The starting design is an antibody Fv, a heavy and a light variable domain, set against a cupin type-2 domain-containing protein from Bacteroidota. Nothing here has been tested at the bench: the structures and every effect on binding are computer predictions.

The target sequence: MSSNSFLRLKEDILEKELVPGFNARLIHTDEVTIGHVQAQKGSVLPEHQHPHQQVTNVISGKLSMTVDGKTKICEAGDAVVIPGNTPHSAEALTDCYLIDVFHPVREDYK

The starting design: VH: QVQLVQSGAEVKKPGSSVKVSCKTSGGTFDDPRINWVRQAPGQGPEWMGRVLPKYDIKNYAQKFQGRITITADKSTSTAYMELSSLTSEDTAIYYCARNSLGGSVYTLAYWGQGTLVTVSS VL: QSVLTQPPSASGTPGQRVTISCSGSSSFFGGISVNWYQHLPGTAPKLLMSSSGYRPSGVPARFSGSKSGTSASLAISGLRSEDEADYYCASPTDAPYALVFGGGTKLTVL

Predicted structure:
Amino acid sequence: MSSNSFLRLKEDILEKELVPGFNARLIHTDEVTIGHVQAQKGSVLPEHQHPHQQVTNVISGKLSMTVDGKTKICEAGDAVVIPGNTPHSAEALTDCYLIDVFHPVREDYK
Amino acid sequence: QVQLVQSGAEVKKPGSSVKVSCKTSGGTFDDPRINWVRQAPGQGPEWMGRVLPKYDIKNYAQKFQGRITITADKSTSTAYMELSSLTSEDTAIYYCARNSLGGSVYTLAYWGQGTLVTVSS
Amino acid sequence: QSVLTQPPSASGTPGQRVTISCSGSSSFFGGISVNWYQHLPGTAPKLLMSSSGYRPSGVPARFSGSKSGTSASLAISGLRSEDEADYYCASPTDAPYALVFGGGTKLTVL
Repeated sequence: MSSNSFLRLKEDILEKELVPGFNARLIHTDEVTIGHVQAQKGSVLPEHQHPHQQVTNVISGKLSMTVDGKTKICEAGDAVVIPGNTPHSAEALTDCYLIDVFHPVREDYK
Repeated sequence: QVQLVQSGAEVKKPGSSVKVSCKTSGGTFDDPRINWVRQAPGQGPEWMGRVLPKYDIKNYAQKFQGRITITADKSTSTAYMELSSLTSEDTAIYYCARNSLGGSVYTLAYWGQGTLVTVSS
Repeated sequence: QSVLTQPPSASGTPGQRVTISCSGSSSFFGGISVNWYQHLPGTAPKLLMSSSGYRPSGVPARFSGSKSGTSASLAISGLRSEDEADYYCASPTDAPYALVFGGGTKLTVL
């Protein structure tokens, strides 16, 4: 964790490719990981699960989210709560900007 | 009730192309995804590709990349799959299929009746 | 070559329980959903169930599925002659959206 409280995402945080077409700039604290995610239209985040609980906030675009086998199209202003160890997947129907919140910290993203 | 009705059987010569249609009806889904799957004699099904007509998103299996074109006409609720440079190995039953209402995008819940394409000289 | 492996055949007598296995060729399939299809001669494939719990109307309760690690199983209890069919598993891959099917299992009811 950086001791600097002020971050300029594009300048201070390298972009990490999660899967093709999903690229994130990740902020880690002692308790949470926050991902600023850019998803390219037509990209798919394959079904997976992890012990971390997750909230995906759609800031812009249209994202098809599947959680525990149920699918909804999410738009700007929508949020998706994904309990730990719950299968989920995503498909960007347009270019999307998302903010993902994880608890506990995604050590695997470091 | 969702239905998928496909065009009739075709006999083609090697080197030619085939275009199979899939008309959908009973459209209770807001996010239809039309997939194409074929099954050759004595083999398991093989996914070929898909289209999301509303968003003009297409994905093709790598094996068919360069030979397959999947399109859709929203005004007629019809998807098309065209496969070019046919060989005898392309002889198969070709199916269209789509996802369930509100279910996983990977789950092919509704299937057309199939279109037999025979490639012979 | 298929990345999902099924036994090529299975058999049982009426009233028995039969299981059909499906295993992946790599570790990323172990957490990914597996769907089961029944293919009766002369008809289109029919979805039996998804690993997320979706079951189409009209699929008998005697069909059940399970998943563990990189493998999945379809179980048919109270076997009936009309269950004689080909059975296929299917799963997404890590490619930008793609599906793969197993080679299939021909079930014979003796």

Residues are numbered sequentially along each chain, without an antibody numbering scheme. Binder residues are labelled heavy or light.

The heavy chain does most of the gripping. Heavy Arg33 and Arg50 form salt bridges with target Glu91, and heavy Arg33 also hydrogen-bonds to target Ser64. In CDR-H2, heavy Tyr55 and Ile57 rest against target Leu93 and the region around Lys41. In CDR-H3, heavy Gly102, Gly103 and Ser104 make backbone hydrogen bonds with target Thr71 and Gly69. Heavy Asp31 leans on target Ile73, light Ser33 hydrogen-bonds to target Glu47, and light Tyr97 lies against target Val44. Each variant is built on the working design, the best so far, and compared with it.

The heavy Gly103Ile + Ser104Gly + Val105Pro + Tyr106Phe variant is predicted to bind less strongly than the working design. The pose shifts, and the CDR-H3 hydrogen bonds to target Thr71 and Gly69 disappear, as does the bond from light Ser33 to the backbone of target Glu47. In exchange, heavy Phe106 settles on target Val44 and Glu91, and CDR-L3 meets target Pro20 and Pro46. Moving a glycine and adding a proline changes the shapes a loop can take, and the new packing apparently cannot repay the lost bonds.

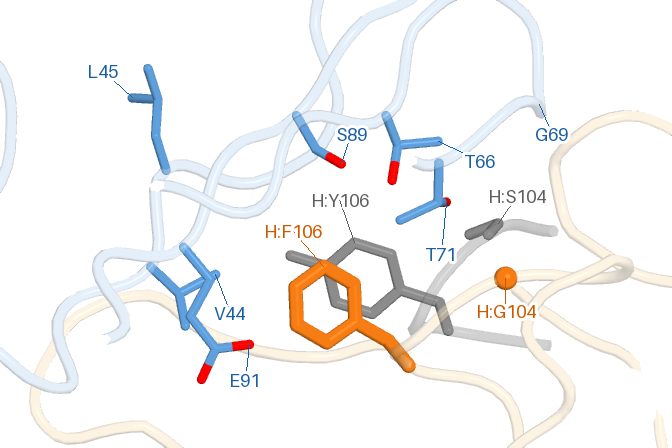
Heavy Tyr106Phe and Ser104Gly near target Val44, Gly69, Thr71 and Glu91, with old side chains gray, new ones orange and target residues blue. Throughout, dashed lines are the polar contacts of just the one model drawn; the text counts only contacts that most of the models share.

With heavy Leu52Arg + Val105Ile, the modelled bond with the target is far weaker. Heavy Leu52 only brushes target Glu91 and Leu93, and heavy Val105 grazes the strands carrying target Ser64 and Thr71. The variant has no reliable pose, so its contacts cannot be read. Another arginine near Glu91 sounds attractive, but that glutamate already has partners, and either larger side chain might crowd the interface.

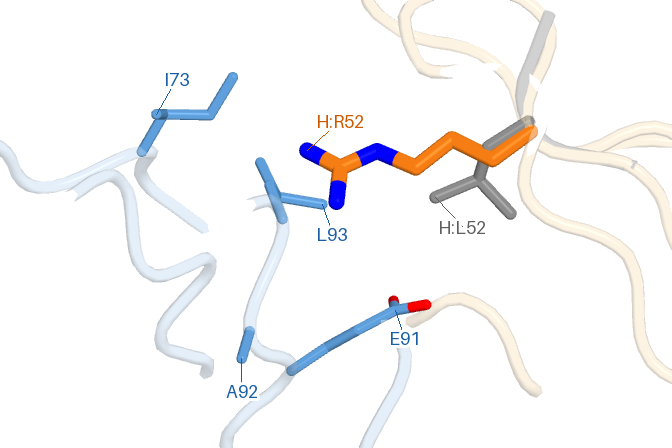
Heavy Leu52Arg, overlaid on the earlier pose, near target Glu91 and Leu93.

If heavy Arg33Asn + Tyr55Gln + Gly103Gln + Ser104Asp is applied, binding is expected to fall sharply. No convincing complex forms. Asparagine lacks the charge for a salt bridge to target Glu91, glutamine offers no ring to lay on target Leu93, and the hydrogen-bonding stretch of CDR-H3 changes too. Any of these could be responsible.

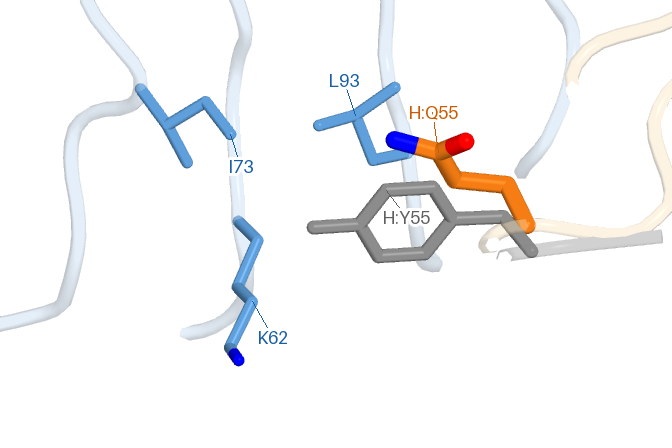
Heavy Tyr55Gln, overlaid on the earlier pose, near target Lys62, Ile73 and Leu93.

Heavy Tyr55Asp, on its own, is predicted to bind far less strongly. The tyrosine covers target Leu93 and makes a backbone hydrogen bond to target Lys41, whereas the aspartate variant finds no dependable pose. Target Lys41 and Lys62 might seem to invite a negative charge, but the position more likely needs a broad nonpolar surface against the leucine.

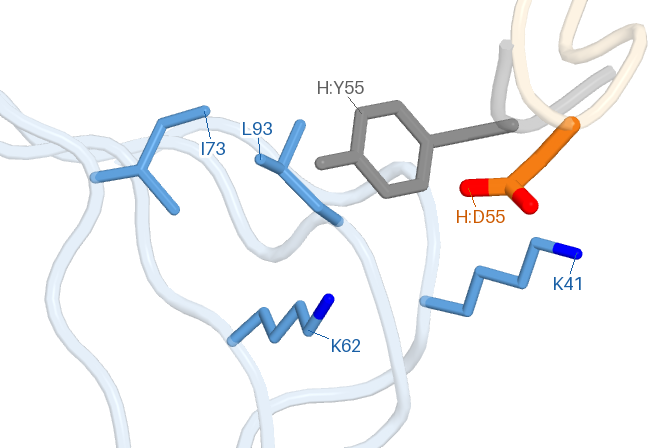
Heavy Tyr55Asp, overlaid on the earlier pose, near target Lys41, Lys62 and Leu93.

In the heavy Asp31Tyr + Tyr55His + Gly102Glu + Tyr106Arg variant, predicted binding is much weaker. Its placement on the target is uncertain. Histidine keeps a ring beside target Leu93, though a smaller, more polar one. Meanwhile bulk arrives by target Ile73, and charges replace both the glycine bonded to target Thr71 and the tyrosine skimming target Val44.

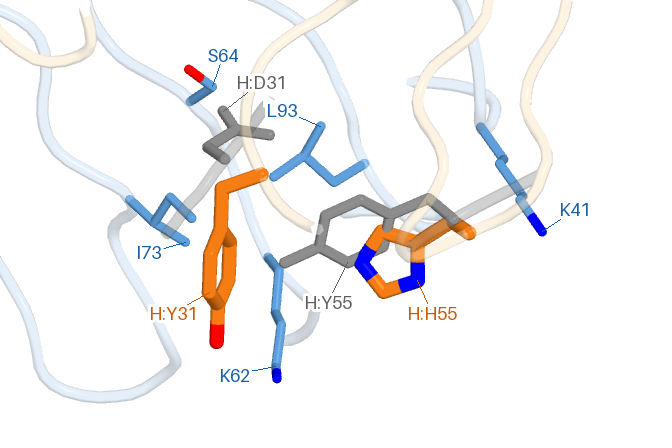
Heavy Tyr55His and Asp31Tyr, overlaid on the earlier pose, near target Ile73 and Leu93.

Introducing heavy Leu52Ile + Gly102Ala + Ser104Ile + light Asp94Glu sends computed binding steeply down. The swaps at heavy 52 and light 94 are conservative and affect only glancing contacts. The other two alter residues whose backbones pair with target Thr71 and Gly69. Backbone bonds can still depend on side chains, which limit how a loop bends, so CDR-H3 is a reasonable suspect, although there is no trustworthy pose to check.

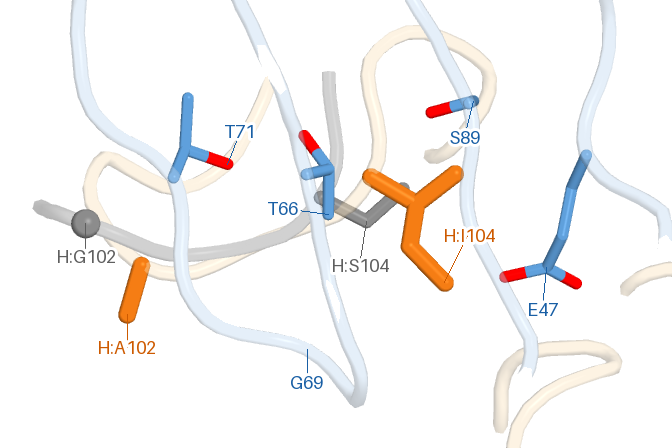
Heavy Ser104Ile and Gly102Ala near target Thr66, Gly69 and Thr71.

The heavy Asp31Gln + Ile57Thr + Ser104Trp + light Ser33Asp variant is expected to bind far more weakly than the working design. It lacks a settled pose. Threonine gives up some of the nonpolar surface that heavy Ile57 presses against target Lys41, Gly42 and Leu93, and tryptophan is a large addition beside target Gly69. Light Asp33 would also face target Glu47, potentially turning a hydrogen bond into repulsion.

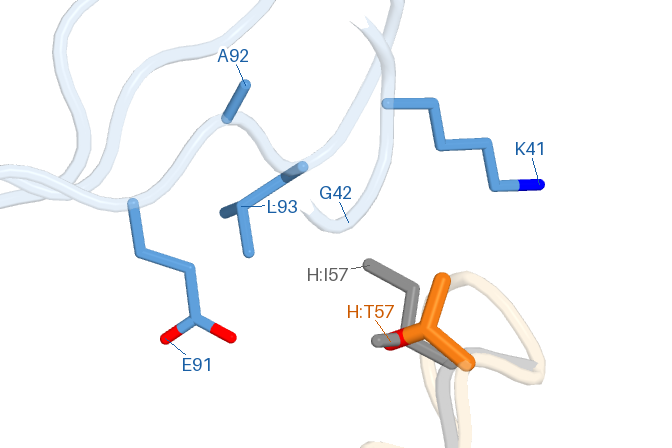
Heavy Ile57Thr, overlaid on the earlier pose, near target Lys41, Gly42 and Leu93.

With light Ser52Gly + Tyr97Arg, the predicted attachment is much weaker. Light Ser52 scarcely reaches target Asp68 and Gly69, while light Tyr97 sits on target Val44. The variant does not dock convincingly. Trading an aromatic ring for a charge beside a valine seems the likelier cause, though the glycine could also loosen CDR-L2.

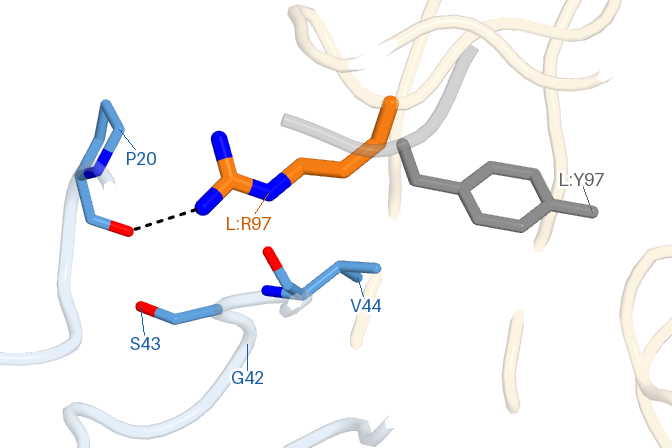
Light Tyr97Arg near target Pro20, Gly42 and Val44.

If heavy Asp31Glu + Tyr55Phe + Gly102Leu + light Thr93Trp goes in, modelled binding drops a long way. Again the pose is unreliable. The first two swaps largely preserve the chemistry facing target Ile73 and Leu93. The others add considerable bulk, at the glycine paired with target Thr71 and at a threonine just touching target Pro46, so crowding is plausible.

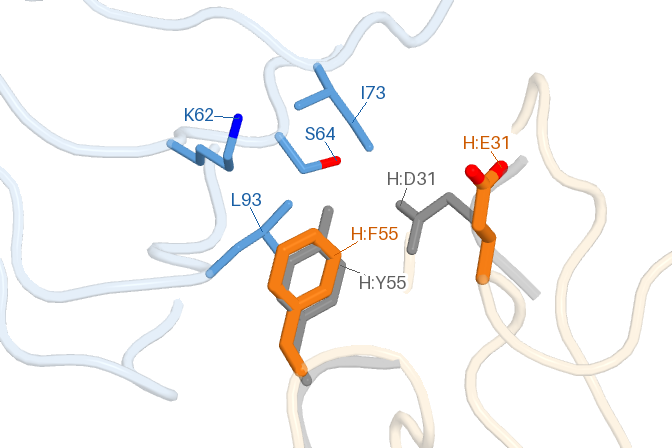
Heavy Tyr55Phe and Asp31Glu near target Lys62, Ile73 and Leu93.

Heavy Arg33Ile + Asn59Leu + Val105Ile + light Tyr97Asp is predicted to hold the target far less tightly. No clear binding mode emerges. Isoleucine can supply neither of the bonds that heavy Arg33 makes to target Glu91 and Ser64, and aspartate is a poor chemical match for target Val44. Those likely losses obscure any effect at heavy 59 and 105, where contact was faint.

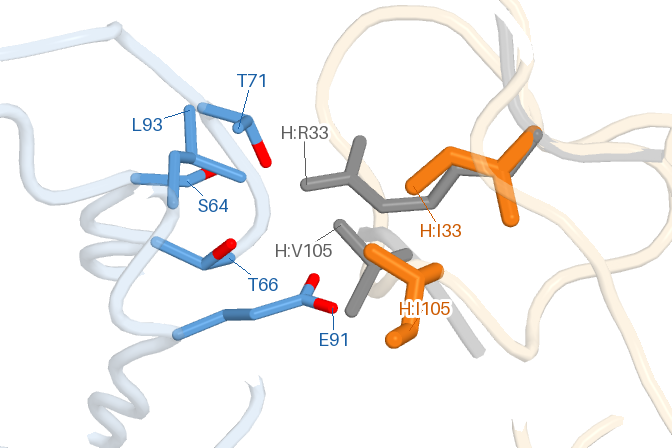
Heavy Val105Ile and Arg33Ile, overlaid on the earlier pose, near target Ser64, Thr71 and Glu91.

In the heavy Ile34His variant, the computed bond with the target is stronger. Neither side chain makes steady contact with the target, and heavy Asp31 actually stops packing against target Ile73, so the contacts do not explain the gain. An indirect effect on CDR-H1 and the neighbouring heavy Arg33 is conceivable. This becomes the working design.

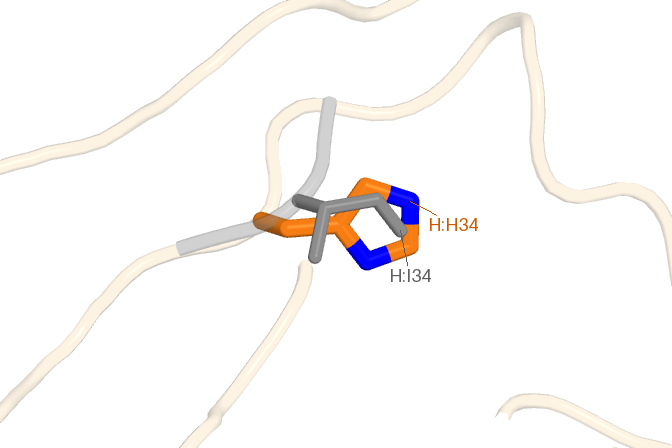
Heavy Ile34His, with no target residue close enough to be drawn.

Apply heavy Tyr106Leu + light Tyr54Arg + Thr93Asn + Asp94Ala, and binding is expected to go up. Heavy Leu106 nestles against target Val44, which the tyrosine only skimmed. Light Ala94 packs against target Val19 and Pro46, a nonpolar patch that probably suits a methyl group better than a carboxylate. Light Arg54 comes just within reach of target Asp68, and light Asn93 stays at the fringe of target Pro46.

Unchanged residues gain too: heavy Val105 closes onto target Thr71, light Ser33 packs against target Glu47, and light Ser51 hydrogen-bonds to that same glutamate. No one swap can be credited, and all four are carried forward.

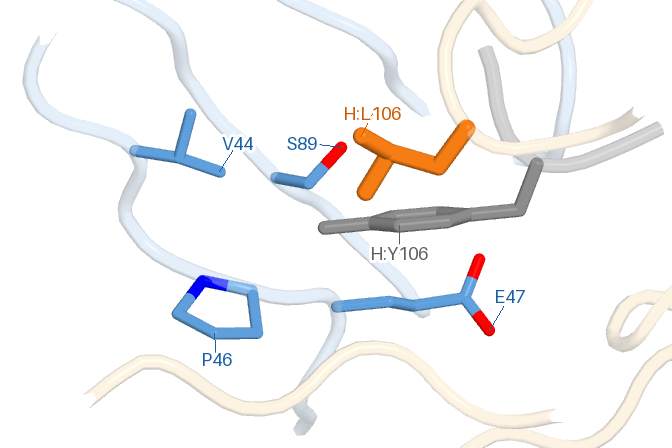
Heavy Tyr106Leu near target Val44, Pro46, Glu47 and Ser89.

The heavy Leu52Lys + Tyr55Arg + Asn59Ala + Leu106Ser variant is predicted to bind much less strongly. It has no credible pose. Two positive charges replace nonpolar surface near target Leu93, with target Lys41 and Lys62 close by, and serine is probably too small and polar to take over the packing on target Val44.

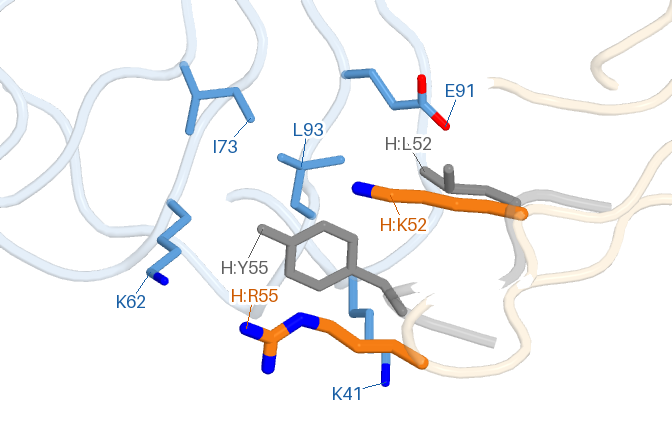
Heavy Tyr55Arg and Leu52Lys, overlaid on the earlier pose, near target Lys41, Lys62 and Leu93.

With heavy Tyr55Phe + light Tyr97Phe, modelled binding is stronger. Each swap removes a hydroxyl and keeps the ring. Heavy Phe55 retains the backbone bond to target Lys41 and the contact with Leu93, and now also lies against target Lys62. Light Phe97 stays on target Val44. Both sites seem content with a plain hydrophobic ring, though their contributions cannot be separated. The result also suggests that the earlier variant containing heavy Tyr55Phe suffered from its other swaps. Both phenylalanines join the working design.

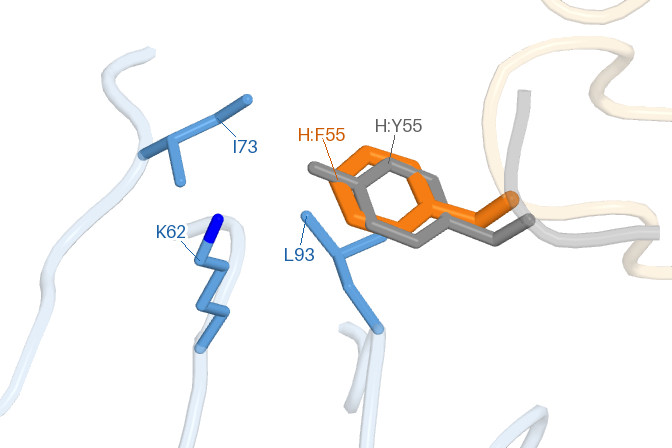
Heavy Tyr55Phe near target Lys62, Ile73 and Leu93.

If heavy Phe55Trp + Gly103Leu + light Phe28Trp + Ser51Arg is added, predicted binding falls sharply. Yet the interface looks busier. Heavy Trp55 extends to target Thr94, heavy Leu103 keeps the backbone bond to target Thr71, and light Trp28 reaches target Pro46 and His48. Light Arg51 trades a hydrogen bond to target Glu47 for a salt bridge with Asp68, while heavy Val105 loses its packing on target Thr71. The contacts hardly account for so large a drop, a reminder that touching more of the target need not mean fitting it better.

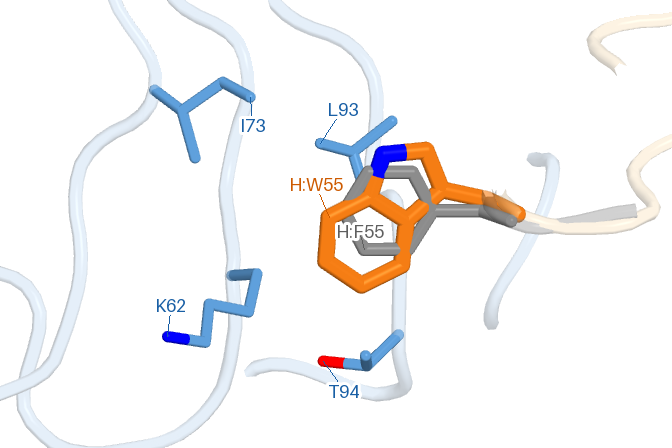
Heavy Phe55Trp near target Lys62, Leu93 and Thr94.

Heavy Arg33Gln + Phe55Trp is expected to bind far less strongly than the working design. The pose becomes unreliable. Glutamine can hydrogen-bond but cannot form the salt bridge to target Glu91. Since tryptophan at heavy 55 still allowed docking in the previous variant, suspicion falls on the missing arginine, without clearing the larger ring.

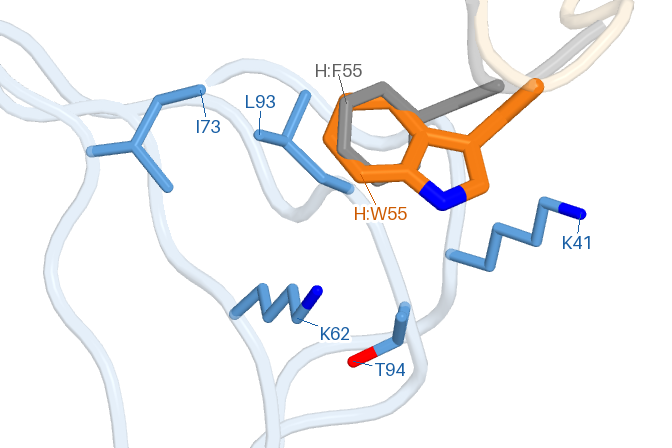
Heavy Phe55Trp, overlaid on the earlier pose, near target Lys41, Lys62, Leu93 and Thr94.

The best design overall carries heavy Ile34His + Tyr55Phe + Tyr106Leu and light Tyr54Arg + Thr93Asn + Asp94Ala + Tyr97Phe. It is predicted to bind far better than the starting design, with a confidently modelled interface.

Its sequence: VH: QVQLVQSGAEVKKPGSSVKVSCKTSGGTFDDPRHNWVRQAPGQGPEWMGRVLPKFDIKNYAQKFQGRITITADKSTSTAYMELSSLTSEDTAIYYCARNSLGGSVLTLAYWGQGTLVTVSS VL: QSVLTQPPSASGTPGQRVTISCSGSSSFFGGISVNWYQHLPGTAPKLLMSSSGRRPSGVPARFSGSKSGTSASLAISGLRSEDEADYYCASPNAAPFALVFGGGTKLTVL

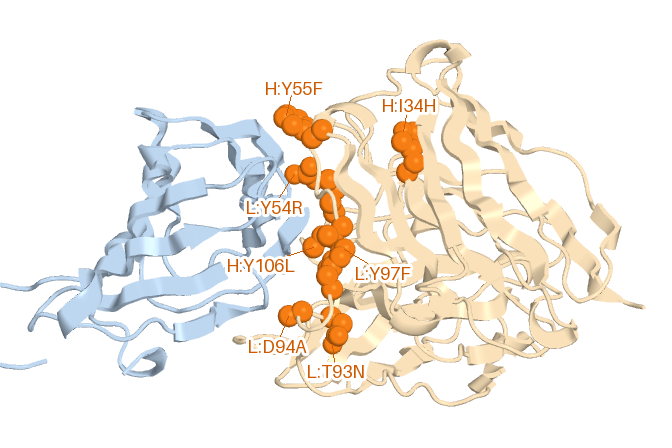
The whole final complex, with the target pale blue, the binder pale orange and side chains that differ from the start as orange spheres.

For this target, the predictions favor a few polar anchors surrounded by modest nonpolar side chains. Keep arginines at heavy 33 and 50 for target Glu91, and serines at light 33 and 51 for target Glu47. Keep heavy Gly102, Gly103 and Ser104 for their backbone bonds to target Thr71 and Gly69, with heavy Val105 packing alongside. Heavy Asn59 adds a hydrogen bond to the backbone of target Gly42.

Around target Leu93, the favored side chains are phenylalanine at heavy 55 and isoleucine at heavy 57. The target's Val19, Pro20, Val44 and Pro46 are met by nonpolar CDR-L3 residues: light Pro92, Ala94, Ala95 and Phe97. Histidine at heavy 34 helps for reasons that remain unclear.

The predictions argue against removing heavy Arg33, placing charges against target Leu93 or Val44, and adding bulk to heavy 102 through 104. Most of those warnings rest on combined swaps, and the firmest, tested alone, is to avoid aspartate at heavy 55.